# Substitutions in a nanobody directed at a Streptomyces DinB family protein

The starting design, a nanobody of 115 residues, sat with all three CDR loops against one helix of its target, a DinB family protein from Streptomyces.

Target sequence: MALDLSALRSGFDGYVRAVLDPGLSGEERRTDLKHMRFWYPYYADVVTDVAELRKPRVEKRTLKVINSQSQIDYEPYANDQIVADLKAAQEAILLNLPRVPPDRYIPYKKGSRYLPDEYAAVLVAHLRMHWEYLENPARKK

Starting design: QLQLVESGGGLVQAGGSMRLSCAASRNVVYMINGWHRQAPGKQRELVAKILLTVTNYADSVKGRFTISRDNTKNTVYLQMNSLKVEDTAVYYCAAGQPFDDLDYWGQGTQVTVSS

Backbone model:
């Protein structure tokens, strides 16, 4: 059974539209871009390593440390540069996730792990939560 | 906060069918949603879970139970067919973020399968 990535494509595209929408809060968009600049390439690297039968480098720091450090690390980057990096990560995920054997677990956050079809769904959920938060921050948390 | 309310439990004969419902107080489409059950004197066990369209089932219920979700009604269902006496338990619906344990639980609904 082939892995269905349509929701992942639409979720990513919607997120990108939201972070580039000048009608939404610039500060929240900027904070979210720096947050995702760490996470999305990280997911892409993990998926790629697993697809290539390599041991992925798994993040061991707490989410609090990672999320605060990303604001520092990516402050020098322009928003359009971050978006380009996210698009490259998305292309890598779309290419490599279907190449992971269907019974092979892929590490996620906080020691969790998922099979490839679950992993795609987890990434969609992550993207959609951030996208919907950006459009409607009052209901976040 | 998120509130989950189960309904649809009751008494059913072995071989019968029953559908449980879990009404959520808000949209849960991007959360893991699941059903767990606990028989008397036993530990609570996962029965089924769903994230978006991806489902997983305990081996003991595969082919007999189906989890589904109606996002327009914020409701998660468990269709239980070919019920057995060993399916007797309190069934709980649950929801949570993918990287966390399930954070939100319903009150439970009793399912009793008689021979």
């Amino acid at each position: 059974m082939a892995l269905d990535l349509s929701a992942l494509r639409s979720g990513f595209d919607g997120y990108v539209r939201a972070v580039l929408d000048p009608g939404l809060s610039g500060e929240e968009r900027r904070t979210d871009l720096k947050h995702m600049r760490f996470w999305y390439p990280y997911y892409a690297d993990v998926v790629t390593d697993v697809a290539e039968l390599r041991k992925p480098r798994v993040e061991k720091r707490t989410l609090k440390v990672i999320n605060s450090q990303s604001q520092i690390d990516y402050e020098p980057y322009a928003n359009d540069q971050i978006v380009a990096d996210l698009k490259a990560a998305q292309e890598a995920i779309l290419l490599n996730l279907p190449r992971v054997p269907p019974d092979r677990y892929i590490p996620y956050k906080k020691g969790s792990r998922y099979l490839p079809d679950e992993y795609a769904a987890v990434l969609v959920a992550h993207l959609r939560m951030h996208w919907e938060y950006l459009e409607n921050p009052a209901r976040k948390k | 906060q998120l509130q989950l309310v189960e309904s649809g439990g009751g008494l059913v004969q072995a071989g019968g069918s029953m559908r449980l419902s879990c009404a959520a107080s808000r949209n849960v489409v991007y959360m893991i949603n699941g059903w767990h059950r606990q028989a008397p004197g036993k530990q609570r066990e996962l029965v089924a879970k769903i994230l978006l369209t991806v489902t997983n089932y305990a081996d003991s219920v595969k082919g007999r139970f189906t989890i589904s979700r109606d996002n327009t009604k914020n409701t998660v269902y468990l269709q239980m067919n070919s019920l057995k006496v060993e399916d007797t338990a309190v069934y709980y619906c649950a929801a949570g973020q993918p990287f966390d344990d399930l954070d939100y639980w319903g009150q439970g609904t009793q399912v009793t399968v008689s021979s």

In CDR1, binder Y30 lay against target A125, R128 and E132, hydrogen bonding to the last two. In CDR2, binder L51, L52 and V54 together covered target D117, E118, A121, V122 and V124, while binder N56 hydrogen bonded to E118. In CDR3, binder P98 rested on target V122 and made a backbone hydrogen bond to Y114. Binder F99 met target L63, Y108 and K109, and binder D100 formed a salt bridge with target K110.

Numbering is sequential along each chain and follows no antibody scheme. All structures and binding effects came from computation rather than experiment.

## V to R at position 54 and D to Y at position 100

Versus the starting design, V to R at position 54 with D to Y at position 100 was predicted to bind far worse. No reliable pose emerged. Losing valine's packing on the target helix or aspartate's salt bridge may have mattered, but their effects could not be separated.

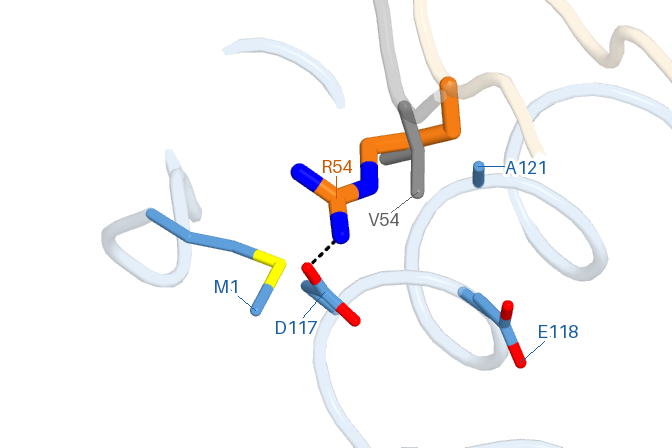
V to R at position 54, with the old side chain gray, the new one orange, and target M1, D117, E118 and A121 blue. These views use one predicted model apiece and draw its polar contacts as dashes; the description keeps to bonds found in a majority of the models.

## G to D at position 96

With G to D at position 96, predicted affinity increased greatly, and this candidate became the best design so far. Neither residue touched the target consistently, suggesting an indirect effect, perhaps from restricting a flexible CDR3. Binder P98 switched its backbone hydrogen bond from target Y114 to Y108 and settled against that residue. Binder F99 left target L63 and Y108, while binder L52 gained target A125.

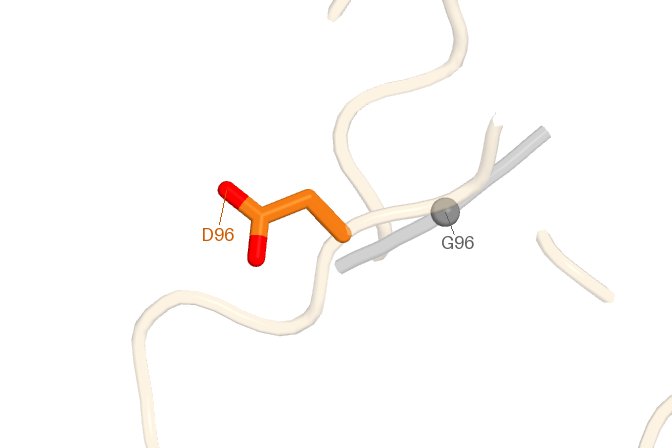
G to D at position 96, with no target residue near enough to draw.

## D to Q at position 100

Modelled with the target, the candidate carrying D to Q at position 100 seemed about as strong as the best design so far, and was not retained. The aspartate now only grazed target L63, and glutamine merely brushed L63 and M129, consistent with a peripheral position.

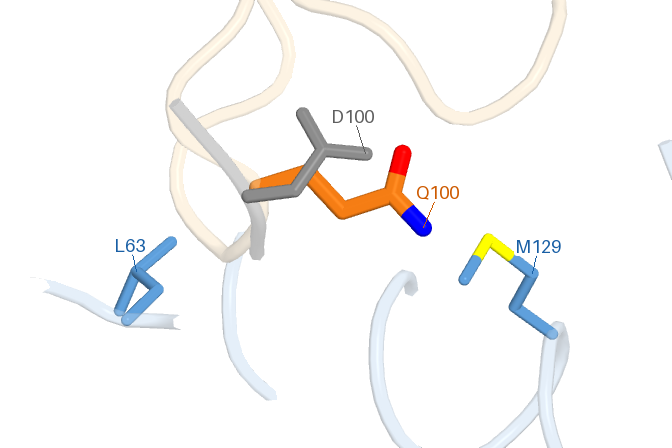
D to Q at position 100, beside target L63 and M129.

## Y to W at position 30

Y to W at position 30 was predicted to make binding less potent than in the best design so far. Tryptophan kept target A125, R128 and the E132 hydrogen bond but lost M129, and binder P98 lost its bond to target Y108. The larger ring apparently fitted less well.

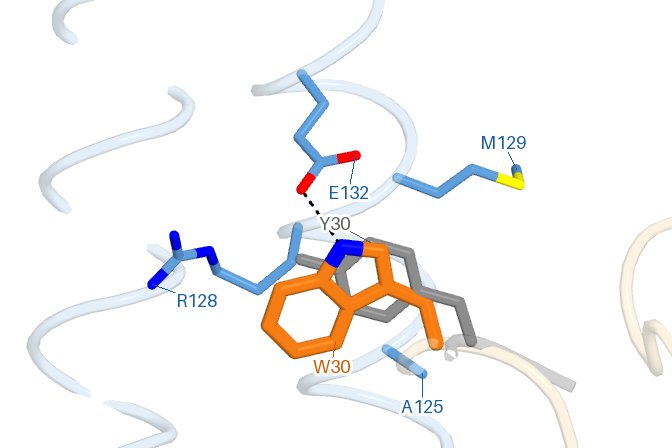
Y to W at position 30, against target A125, R128, M129 and E132.

## P to I at position 98

For P to I at position 98, computed binding deteriorated sharply. Isoleucine still touched target Y108 and V122, but the backbone hydrogen bond disappeared, as did the bond from binder D101 to the backbone of target L63. Proline's ring probably maintained a loop shape that hydrophobicity alone could not supply.

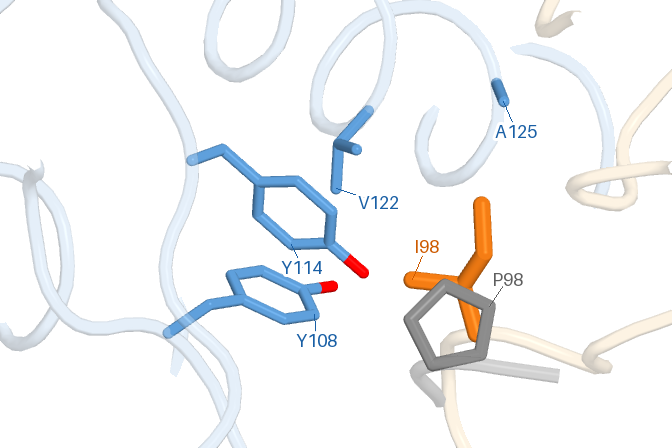
P to I at position 98, among target Y108, Y114, V122 and A125.

## L to N at position 51 and D to G at position 100

Versus the best design so far, L to N at position 51 with D to G at position 100 was predicted to bind far worse. The binder could not be placed reliably. Polar asparagine may have suited target A121 and V122 poorly, or glycine may have loosened CDR3.

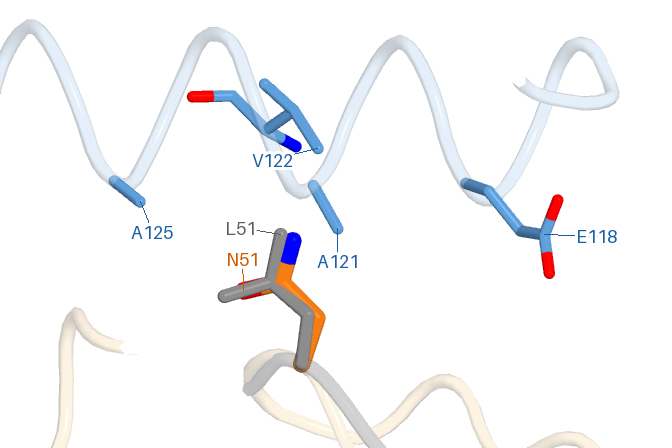
L to N at position 51, near target E118, A121, V122 and A125.

## L to I at position 52

With L to I at position 52, predicted affinity decreased. Isoleucine kept target V124 and A125 but lost A121. Because the two side chains are isomers, the fit against the helix seemingly depended on where they branched.

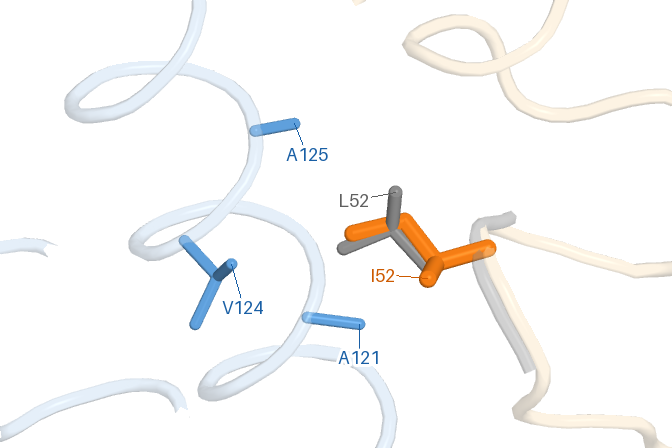
L to I at position 52, facing target A121, V124 and A125.

## L to W at position 52 and F to Y at position 99

As modelled, the candidate combining L to W at position 52 and F to Y at position 99 seemed a far weaker binder. Tryptophan added target R128 to leucine's contacts, but the pose changed. Binder F99 had lain on target V122, A125, H126 and M129, whereas tyrosine met T31, D32, H35 and Y133, with hydrogen bonds to D32 and, through its backbone, N67. Neither substitution could be blamed alone.

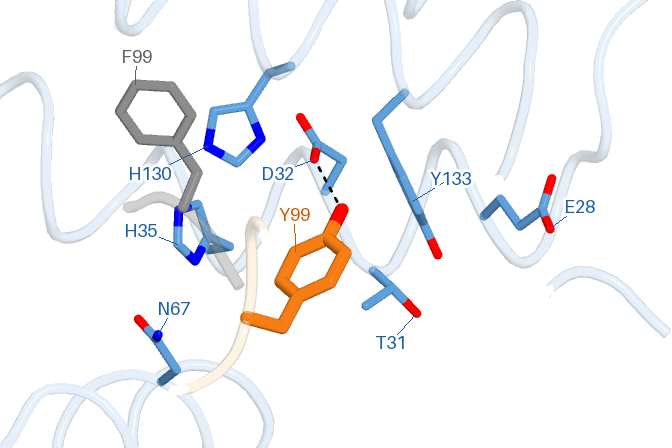
F to Y at position 99, with the old binder overlaid on the new pose near target T31, D32, H35, N67 and Y133.

## Y to V at position 30

Y to V at position 30 was expected to render the binder far less potent. Valine kept only target A125, giving up R128, M129 and E132, presumably because it lacked tyrosine's reach and hydrogen-bonding hydroxyl.

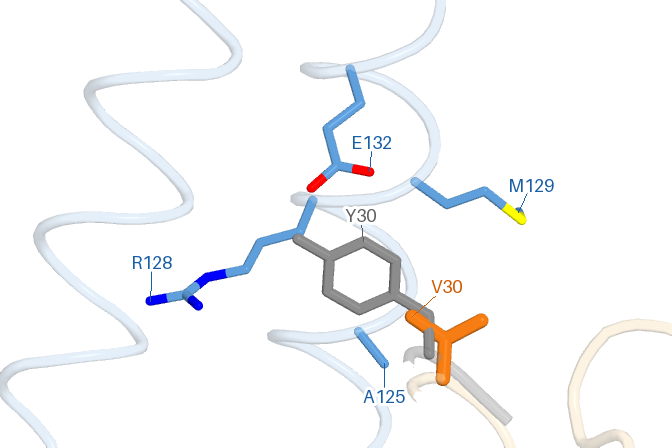
Y to V at position 30, with target A125, R128, M129 and E132.

## P to V at position 98

For P to V at position 98, predicted binding deteriorated greatly. Valine touched target Y108 but lost V122 and the backbone hydrogen bond. The disturbance apparently spread beyond CDR3, since binder Y30 lost its bond to target E132 and binder L52 left target A125.

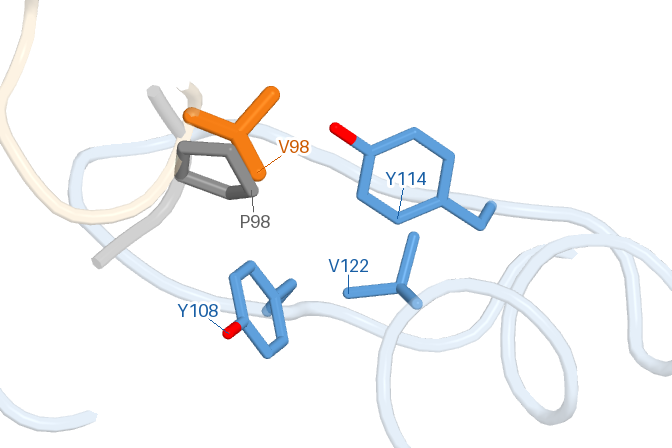
P to V at position 98, beside target Y108, Y114 and V122.

## P to H at position 98

Versus the best design so far, P to H at position 98 was computed to bind far worse. Histidine lay against target Y108 without the backbone bond, and both it and binder F99 missed target V122. An imidazole ring apparently could not replace proline's backbone constraint.

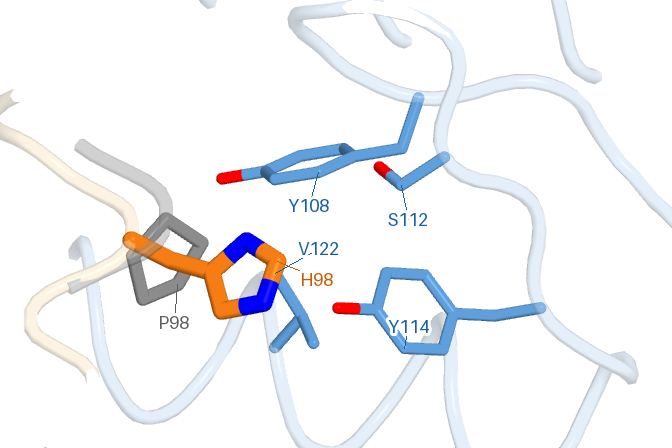
P to H at position 98, among target Y108, S112, Y114 and V122.

## Q to N at position 97 and D to Q at position 100

With Q to N at position 97 and D to Q at position 100, predicted affinity increased, and both joined D96 in the best design so far. Position 97 lost a faint contact with target M129, while position 100 still grazed target L63, so contacts did not explain the gain. Since binder Q100 alone had changed little, N97 probably contributed, by itself or jointly with it.

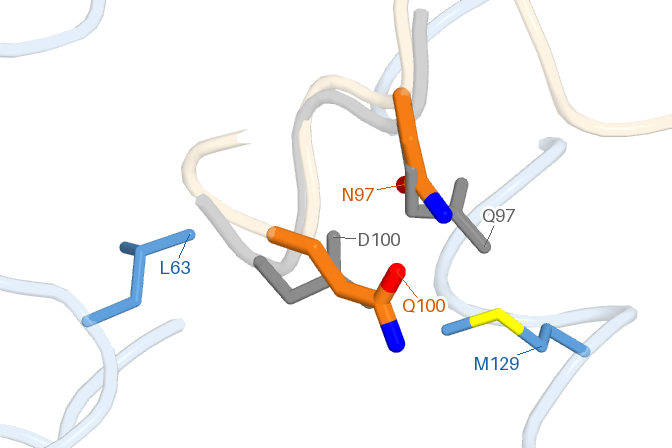
Q to N at position 97 and D to Q at position 100, near target L63 and M129.

## P to Y at position 98

In the modelled complex, P to Y at position 98 gave a seemingly far weaker binder than the updated best design. Tyrosine lay on target V122 and A125 but abandoned Y108. Binder D101 gained a salt bridge with target K110, but CDR1 and CDR2 lost helix contacts.

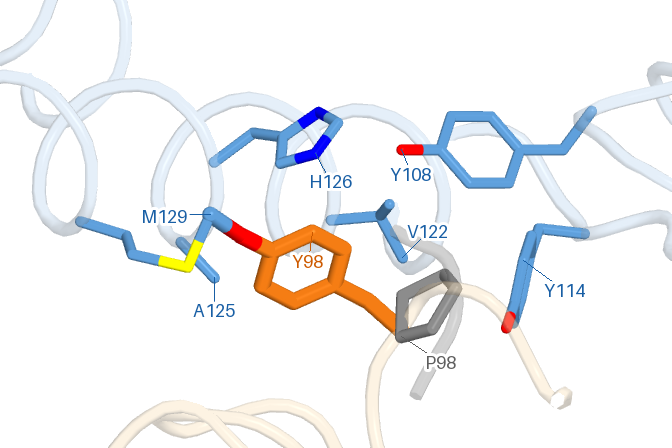
P to Y at position 98, with target residues including Y108, V122 and A125.

## F to P at position 99

F to P at position 99 was predicted to leave the binder far less potent. Proline kept target H126 and M129 and added a backbone hydrogen bond to K109, but lost V122 and A125. The new bond apparently could not compensate for the phenyl ring's broad coverage.

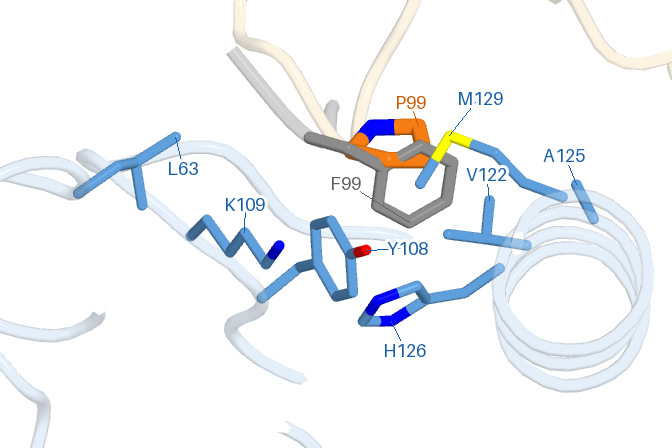
F to P at position 99, near target K109, V122, A125, H126 and M129.

## L to Y at position 52

For L to Y at position 52, computed binding deteriorated steeply. Tyrosine kept target V124 but exchanged A121 and A125 for R128, and binder P98 lost its packing on target Y108 and V122. The ring was probably too bulky to sit closely over the alanines.

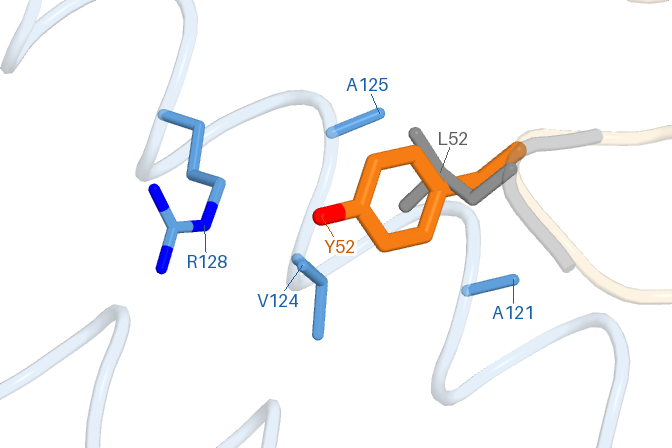
L to Y at position 52, facing target A121, V124, A125 and R128.

## Y to V at position 30 and L to M at position 51

Versus the best design so far, Y to V at position 30 with L to M at position 51 was predicted to bind far worse. Methionine preserved leucine's contacts with target A121 and V122, whereas valine scarcely reached A125. Valine's earlier result made it the likelier cause, although methionine was never assessed alone.

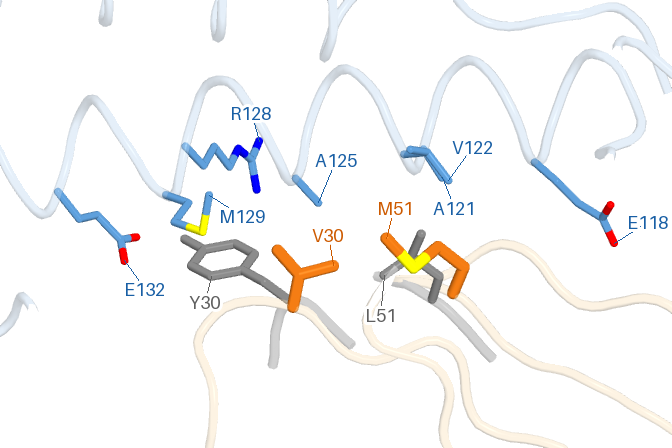
Y to V at position 30 and L to M at position 51, along target A121, V122, A125, R128, M129 and E132.

## P to N at position 98

With P to N at position 98, predicted affinity decreased greatly. Asparagine hydrogen bonded to target Y114 but relinquished Y108 and V122, and binder D101 separated from target L63. A polar contact seemed a poor exchange for proline's shape and packing.

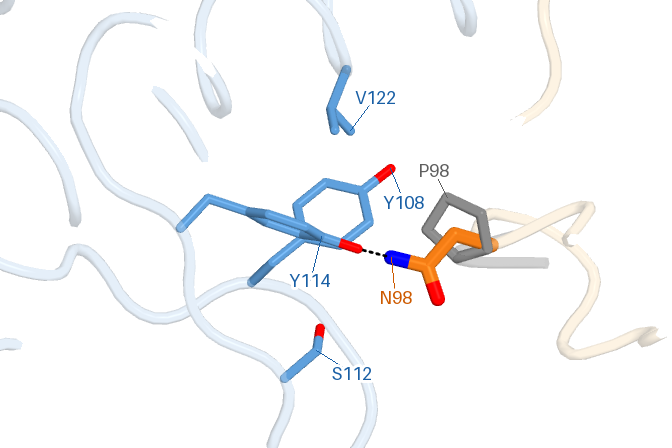
P to N at position 98, among target Y108, S112, Y114 and V122.

## L to Q at position 52

Modelled in complex, the candidate with L to Q at position 52 seemed a far weaker binder. Glutamine retained target A121 but lost V124 and A125, probably because its amide was ill suited to that nonpolar patch.

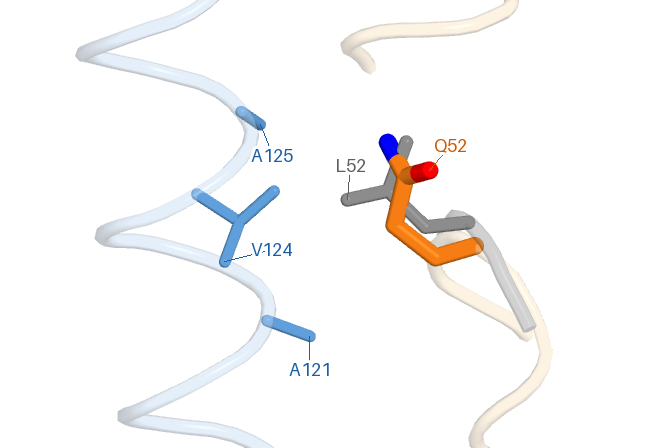
L to Q at position 52, against target A121, V124 and A125.

## The resulting design and the target's preferences

The best design overall carried G to D at position 96, Q to N at position 97 and D to Q at position 100, and was predicted to bind far better than the start.

Final design: QLQLVESGGGLVQAGGSMRLSCAASRNVVYMINGWHRQAPGKQRELVAKILLTVTNYADSVKGRFTISRDNTKNTVYLQMNSLKVEDTAVYYCAADNPFQDLDYWGQGTQVTVSS

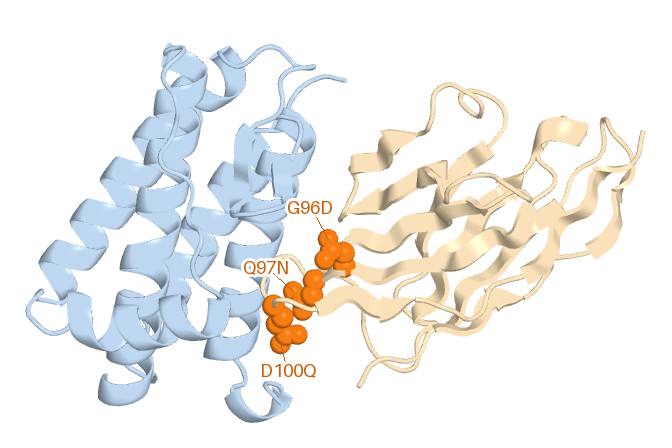
The whole final complex, with the target pale blue, the binder pale orange and side chains differing from the start as orange spheres.

The predictions favored closely fitted, largely nonpolar side chains along the target helix. Binder L51 and L52 covered target A121, V122, V124 and A125, and binder F99 spanned target V122, A125, H126 and M129. Binder Y30 supplied both aromatic packing and a hydrogen bond to target E132. On the neighboring strands, binder P98 held target Y108 and binder I32 met target Y114. Polar contacts completed the site, with binder K49 and N56 engaging target E118, and binder D101 engaging target K109 and the L63 backbone.

Within CDR3, the predictions favored aspartate over glycine at position 96, and N97 paired with Q100, probably for their influence on loop shape. They favored keeping proline at 98, phenylalanine at 99, tyrosine at 30 and leucine at 52. They disfavored every replacement tried for P98, proline at 99, a shorter or bulkier residue at 30, and a polar, aromatic or differently branched side chain at 52.